Client: The target is a WXG100 family type VII secretion target from Eubacteriales: MASRYQIQLQYRTALQQAAKLDELAENLLHTARNGIGETMSELQVCWTGENAQAYLVKGNRLKKKIVDTANDLKKAAAAIRRIATNTYNAEMRALELARRRTYGSGGGGR

My starting minibinder is: MKKKKKKKKKKKTPKEALAPLADEIKEFKKVLKKFKEKLEEVMPLLRKRSGDDDDNDDDLDFLEDLLKELKKLLDM

Predicted structure:
């Protein structure tokens, strides 16, 4: 049976891991916007014609894929936070039930 | 008093404009690999601690599907 301290530590650890995953997702968004997006903008300025348009479509599709992937990574961090919260609440309820059995509240309510 | 333009926009050839793309894709895969490795580390712990709590089933399924997708993206 995990202690109150261990339950709280595991909860905080899960939140820290979710924050690390959010950071990675932000790095990916920066790659899409400040890398591939600027590359596509520069290409659009310097290259014209049907071949250029085909490349711009492919590049913007790649950018969209990266942005969509980054958003899924943010959803993953959110999912981890929800699981951590639900797990914390369940473990704290189980600890409280075990405490009540062990100590037995004498018949006085307070 | 001279208004400084942002760095002059040189007209790059298409080849020069595309040159950063390979490095940008490499950086994308690098970040995904880090994310995949962190998620692989965390998933077993989340499943064990969740136990039979149905409230987490949809989120665990999403994370597992995402992990499969990341593996596919990194194999391209």
């Amino acid at each position: 049976m995990a202690s109150r301290y261990q339950i709280q530590l595991q909860y905080r650890t899960a939140l820290q891991q979710a924050a690390k995953l959010d950071e990675l997702a932000e790095n990916l968004l920066h790659t899409a916007r400040n890398g591939i997006g600027e590359t596509m903008s520069e290409l659009q300025v310097c290259w014209t014609g049907e071949n250029a348009q085909a490349y711009l479509v492919k590049g913007n599709r790649l950018k969209k894929k990266i942005v969509d992937t980054a958003n899924d990574l943010k959803k993953a961090a959110a999912a981890i936070r929800r699981i951590a919260t639900n797990t914390y609440n369940a473990e704290m309820r189980a600890l409280e039930l075990a405490r009540r059995r062990t100590y037995g509240s004498g018949g006085g309510g307070r | 008093m001279k208004k400084k333009k942002k760095k002059k926009k040189k007209k790059k050839t298409p080849k020069e404009a595309l040159a950063p793309l390979a490095d940008e894709i490499k950086e994308f895969k690098k970040v995904l690999k880090k994310f995949k490795e962190k998620l692989e580390e965390v998933m077993p712990l989340l499943r064990k601690r969740s136990g039979d709590d149905d409230d987490n089933d949809d989120d665990l399924d999403f994370l597992e599907d995402l992990l499969k997708e990341l593996k596919k993206l990194l194999d391209m």

Where do they meet?

Consultant: Two binder helices lie along a largely hydrophobic stretch of the target's helices, running from Leu43 and the loop residue Trp47, past Leu28 and Leu73, to Ile83. All structures and binding changes here come from computational prediction, not from experiment.

Client: What's the verdict on Pro20 to Thr, Arg49 to Leu, Asn56 to Leu and Leu66 to Tyr in the binder?

Consultant: Unfavorable: much weaker predicted binding. The new leucines keep some packing but give up hydrogen bonds to target Gln10 and Asn86 and a salt bridge to Glu91. New hydrogen bonds to target Thr87 and Thr69 apparently don't compensate.

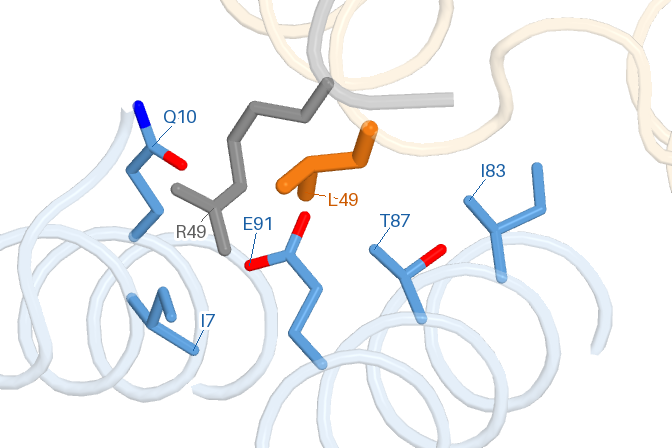
Arg49 to Leu, with the old side chain gray, the new one orange, and target residues including Gln10, Thr87 and Glu91 blue. Throughout, dashed lines are the polar contacts of just the one model drawn; the text follows the consensus of the predictions, so the two can differ.

Client: Do Phe28 to Ala and Val42 to Ala leave binding intact?

Consultant: Yes, and they're predicted to improve it, so both carry forward. The alanines largely withdraw from target Leu28, Ile66 and Gln17, while binder Glu27 now meets target Thr31 and binder Leu32 takes over against target Leu28. Less bulk may let the helix settle better.

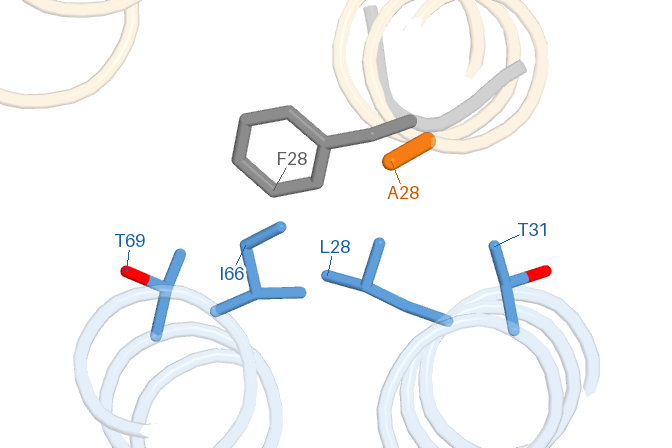
Phe28 to Ala beside target Leu28, Thr31 and Ile66.

Client: What do Lys12 to His, Pro14 to Ile, Leu32 to Phe and Phe35 to Met do to affinity?

Consultant: They lower predicted affinity sharply. His12 loses the salt bridge to target Glu42, while Ile14 keeps proline's contacts. Phe32 reaches target Ile66 and Thr69, and Met35 trades target Ala76 for Ala25 and Leu28. Together they may crowd the space just opened.

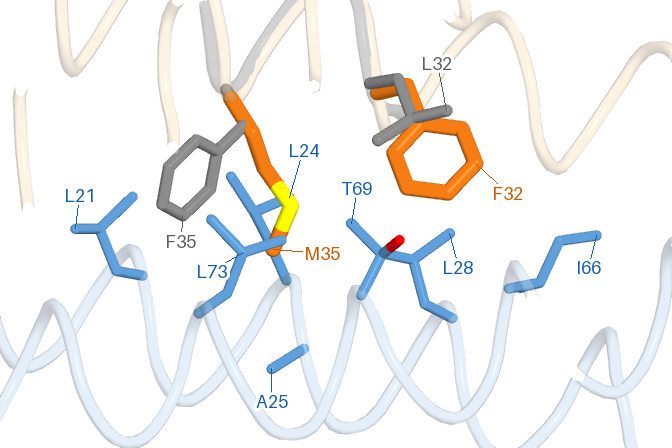
Phe35 to Met and Leu32 to Phe among target Leu24, Leu28, Ile66 and Leu73.

Client: How does a mutant with Pro14 to Ile, Phe35 to Ala, Ser50 to Val and Leu63 to Met fare?

Consultant: It fares better in the prediction and becomes the best design so far. Ala35 keeps only target Leu73, and binder Leu39 picks up target Leu21, so removing a ring may again ease the fit. Ile14 rests on target Trp47, Val50 only grazes the surface, and Met63 keeps leucine's partners, target Ala76, Ala79 and Ile80. No single mutation can take the credit.

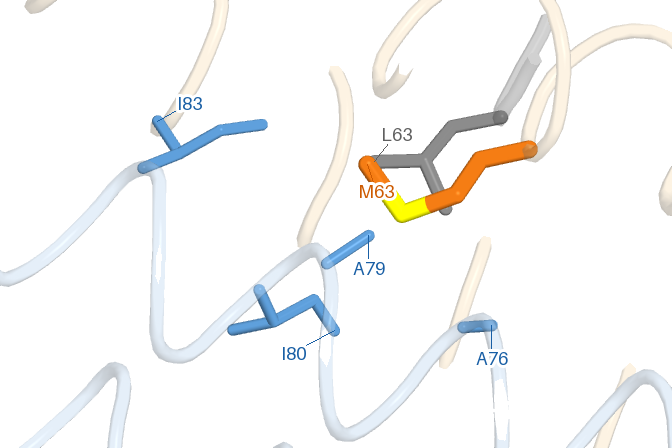
Leu63 to Met facing target Ala76, Ala79 and Ile80.

Client: For tighter binding, is it worth synthesizing a mutant with Ile14 to Tyr, Leu18 to Phe, Ile25 to Trp and Leu70 to Pro?

Consultant: No, it's expected to bind worse. Tyr14 stays on target Trp47, Phe18 joins it, and Trp25 adds target Ile66. However, proline lacks the backbone hydrogen a helix needs, so Pro70 may distort the binder's second helix.

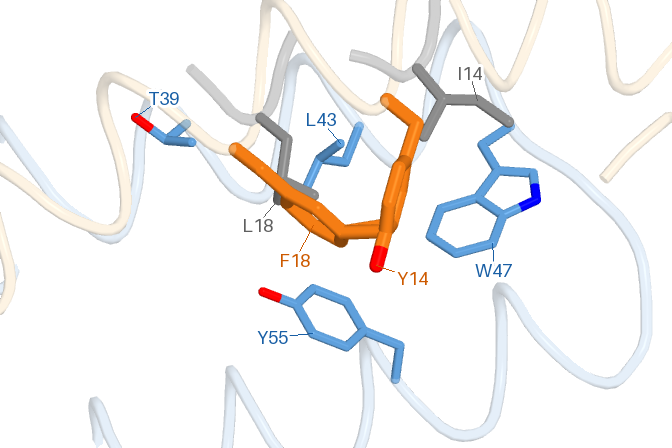
Leu18 to Phe and Ile14 to Tyr near target Leu43, Trp47 and Tyr55.

Client: Do Ala17 to Lys and Leu18 to Val favor binding or disfavor it?

Consultant: Neither, the prediction suggests, so they aren't kept. Lys17 touches target Cys46 instead of Leu43, while Val18 still covers target Leu43 and Tyr55. A smaller hydrophobic side chain seems sufficient there.

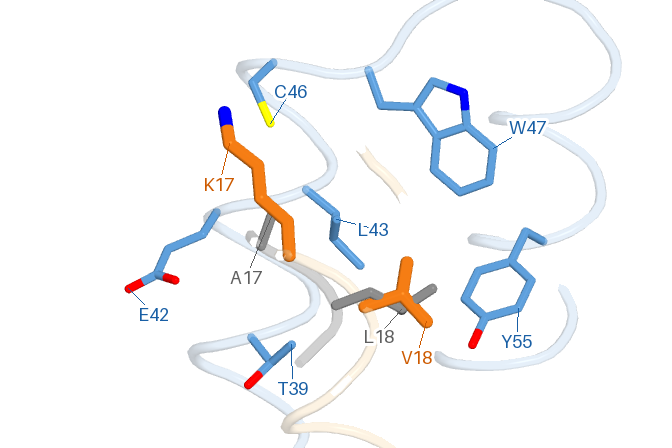
Ala17 to Lys and Leu18 to Val near target Leu43, Cys46 and Tyr55.

Client: What's the verdict on Ala35 to Ser, Ala42 to Tyr, Glu69 to Lys and Leu73 to Asp?

Consultant: Indifferent: no real change in predicted binding, and nothing carries forward. Ser35 keeps alanine's contact, and Tyr42 finds room against target Ala14, Gln17 and Ile80. Lys69 pairs with target Asp72 while Asp73 takes over the salt bridge to target Lys65, perhaps an even exchange.

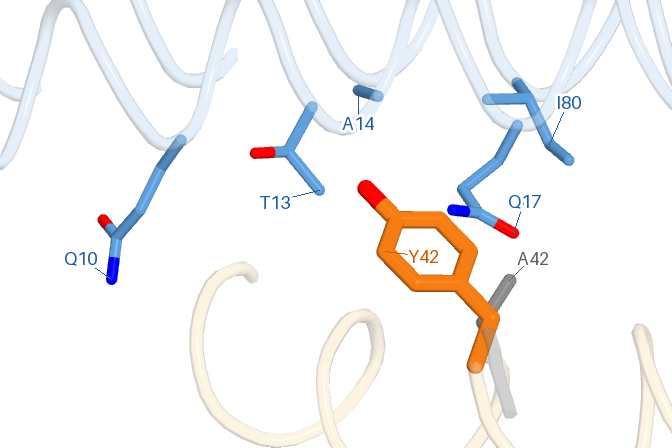
Ala42 to Tyr beside target Ala14, Gln17 and Ile80.

Client: Does binding stay intact with Glu24 to Ser and Met63 to Trp?

Consultant: No, modelled binding is badly impaired. Ser24 loses the hydrogen bond to target Thr39, and Trp63 contacts target Ile83 instead of Ile80. Binder Asn56, Asp59 and Leu60 each lose a contact too, suggesting that the large ring props this end away.

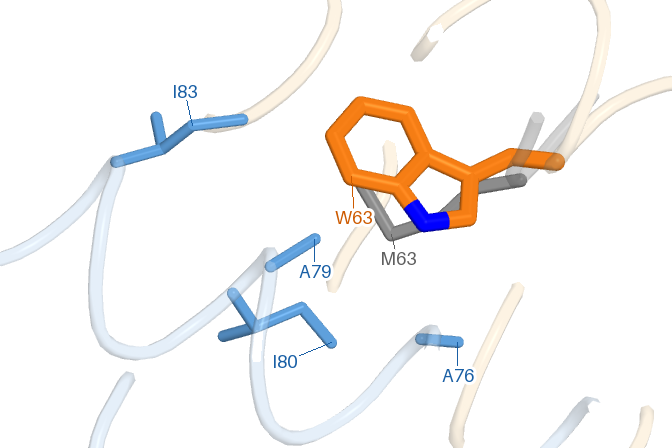
Met63 to Trp facing target Ala76, Ala79, Ile80 and Ile83.

Client: What happens to affinity with Thr13 to Val, Ala17 to Lys, Leu21 to Thr and Phe62 to Gln?

Consultant: It's predicted to fall steeply. Binder Leu21 nestles among target Ile36, Thr39, Met40 and Tyr55, a patch threonine hardly reaches. Gln62 replaces ring packing on target Asp72, Lys75 and Ala76 with a hydrogen bond to the Lys75 backbone. That lost burial probably outweighs Lys17's new salt bridge to target Glu42. Val13 makes no lasting contact.

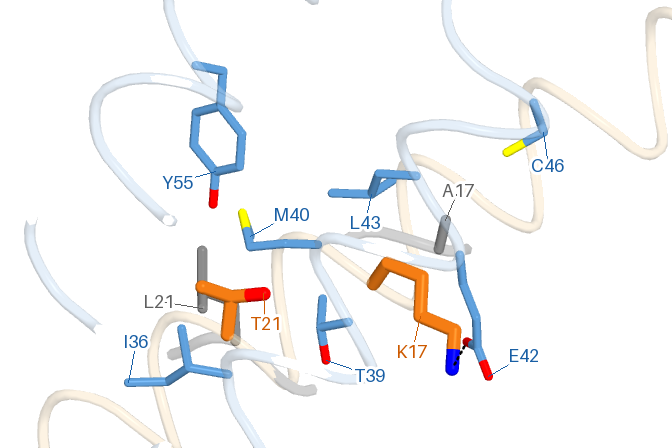
Ala17 to Lys and Leu21 to Thr near target Thr39, Met40, Glu42 and Tyr55.

Client: How do Leu18 to Asn, Leu32 to Thr, Leu39 to Val and Glu69 to Met compare with the best design so far?

Consultant: They fare worse in the prediction. Asn18 hydrogen-bonds to target Tyr55, but placing an amide against target Leu43 is probably costly. Thr32 nearly lets go of target Leu28, and Met69 leaves target Lys65, though Val39 still reaches target Leu21.

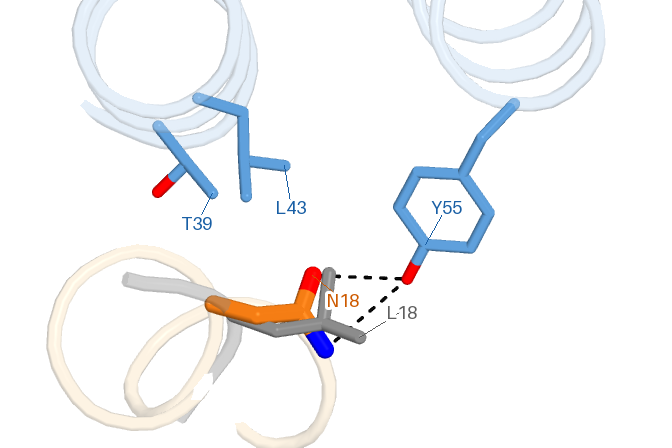
Leu18 to Asn beside target Thr39, Leu43 and Tyr55.

Client: Would Phe62 to His with Leu70 to Phe be worth making?

Consultant: No, predicted binding is weaker. His62 hydrogen-bonds to the backbone of target Asp72 but no longer covers Lys75 and Ala76. Phe70 gains packing on target Thr69 and Leu73, apparently too little to offset that.

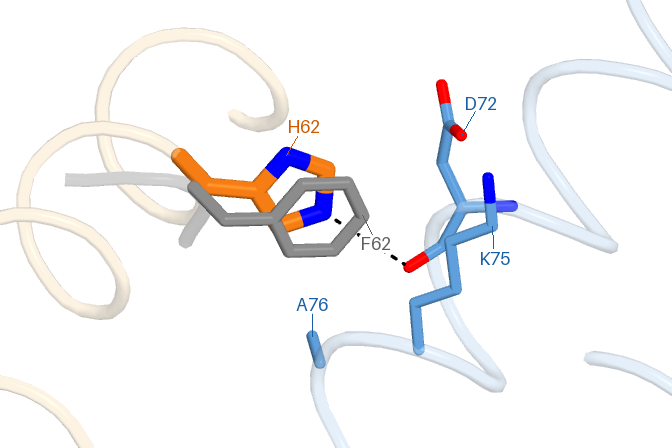
Phe62 to His beside target Asp72, Lys75 and Ala76.

Client: Do Glu24 to Asp and Leu39 to Tyr favor binding or disfavor it?

Consultant: They disfavor it, as modelled. Asp24 keeps the hydrogen bond to target Thr39 and adds one to the Ile36 backbone. Tyr39 extends to target Leu73 and Ala76, while binder Met63 loses its contact with Ala76. These contacts don't clearly explain the decline.

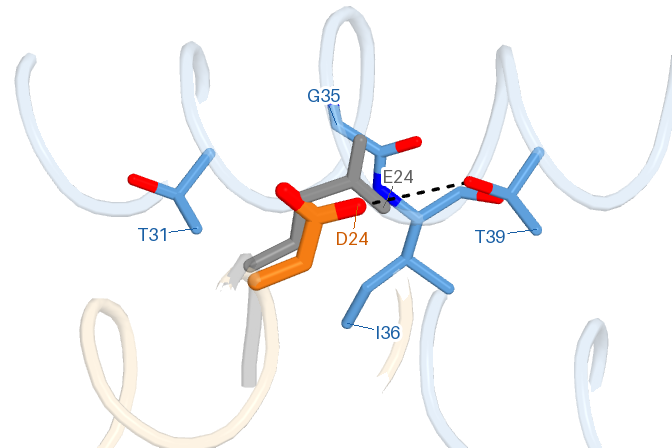
Glu24 to Asp near target Gly35, Ile36 and Thr39.

Client: And the verdict on Leu18 to Ile, Ala42 to Ser, Asn56 to Trp and Glu69 to Trp?

Consultant: Indifferent: computed binding is about the same, so they're set aside. Ile18 swaps target Tyr55 for Trp47, Ser42 and Trp69 hydrogen-bond to target Gln17 and Thr69 respectively, and Trp56 spreads over target Arg82, Ile83 and Asn86. Binder Asp59 and Leu60 come off target Ile83, possibly cancelling the gains.

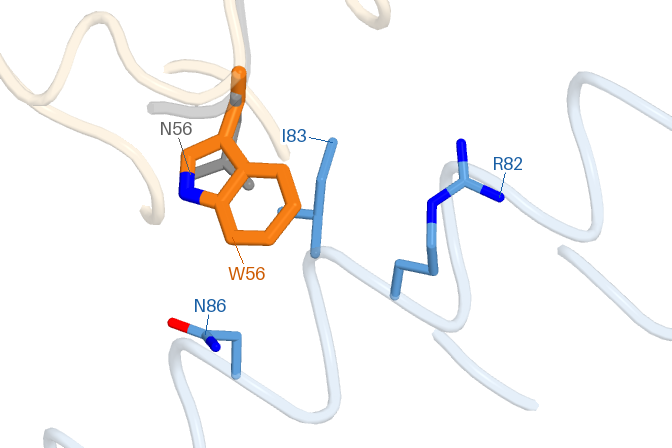
Asn56 to Trp beside target Arg82, Ile83 and Asn86.

Client: Do Leu18 to Phe, Leu21 to Gln, Asp59 to Leu and Leu73 to His leave binding intact?

Consultant: No, predicted binding is far worse, and the binder's placement is too uncertain to describe new contacts. Plausible causes are polar Gln21 in a hydrophobic patch and the removal of Asp59's salt bridge to target Arg82.

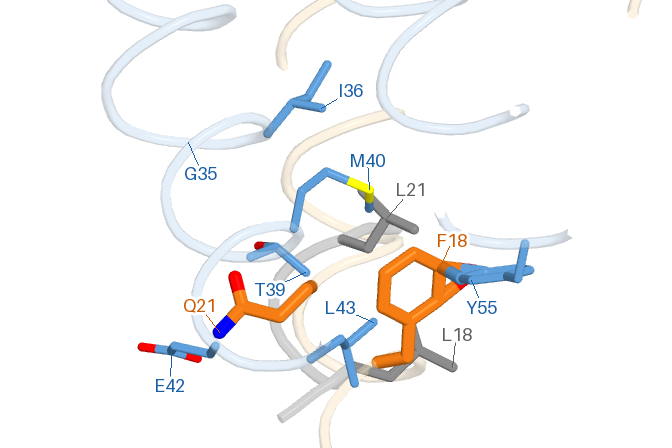
Leu21 to Gln and Leu18 to Phe with target Ile36, Met40, Leu43 and Tyr55.

Client: What do Lys12 to Leu, Ile14 to Val, Leu18 to Val and Leu74 to Ile do to affinity?

Consultant: Nothing meaningful; predicted affinity holds steady, and none is adopted. Leu12 exchanges the salt bridge to target Glu42 for contact with Cys46. Val14 and Val18 still meet target Trp47 and Tyr55 respectively, which may suffice, and Ile74 stays off the interface.

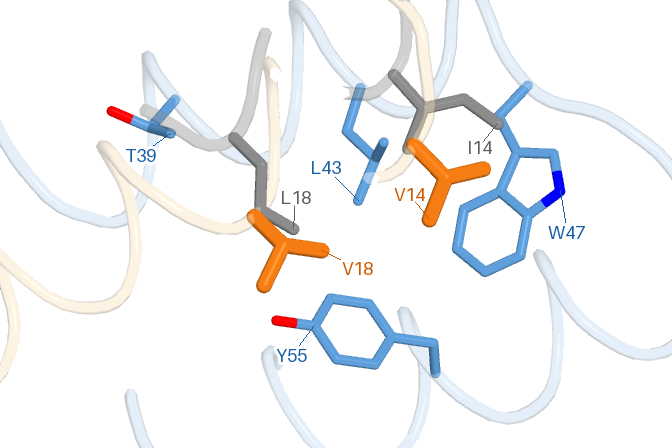
Leu18 to Val and Ile14 to Val near target Leu43, Trp47 and Tyr55.

Client: How does Ile25 to Leu with Arg49 to Asn fare?

Consultant: Worse, by prediction. Leu25 shifts from target Leu62 to Ile36. Asn49 loses the hydrogen bond to target Gln10 and only brushes Thr87, so arginine's reach may matter.

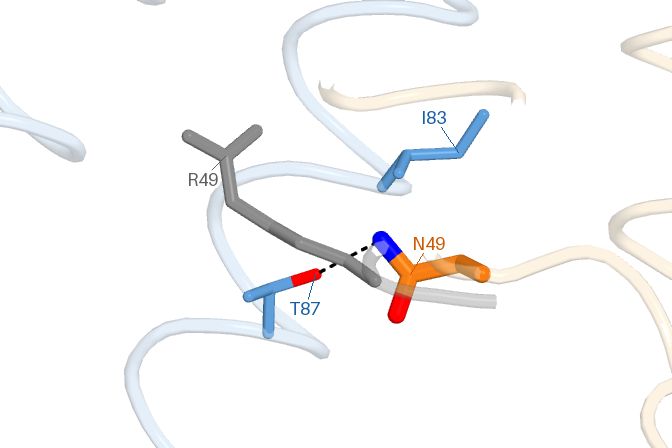
Arg49 to Asn near target Ile83 and Thr87, with the old binder laid onto the new pose.

Client: Which design is best overall?

Consultant: The one with Pro14 to Ile, Phe28 to Ala, Phe35 to Ala, Val42 to Ala, Ser50 to Val and Leu63 to Met. Its interface is confidently modelled, and it's predicted to bind better than the start: MKKKKKKKKKKKTIKEALAPLADEIKEAKKVLKKAKEKLEEAMPLLRKRVGDDDDNDDDLDFMEDLLKELKKLLDM

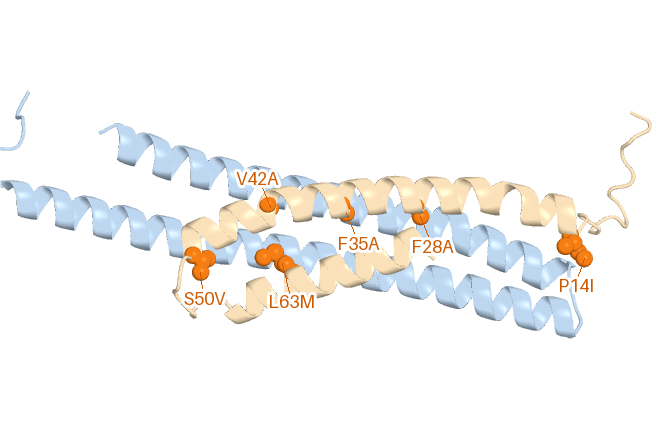
The final complex, with the target pale blue, the binder pale orange and the changed side chains as orange spheres.

Client: So what does this target want from a binder?

Consultant: Because the mutations come in groups, each position's role is an inference. The predictions favor aliphatic side chains at binder positions 14, 18, 21 and 32, facing target Trp47, Tyr55, Met40 and Leu28 respectively, with small residues at 28 and 35. On the second helix, they favor Phe62 and a flexible Met63 around target Ala76.

At the edges, they favor keeping binder Glu24, Arg49 and Asp59 paired with target Thr39, Gln10 and Arg82. Binder positions 12, 42 and 69 look more forgiving. They argue against polar replacements at 18, 21 and 62, large rings at 32 and 63, and proline within the second helix. Here, a close hydrophobic fit appears to count for more than extra contacts.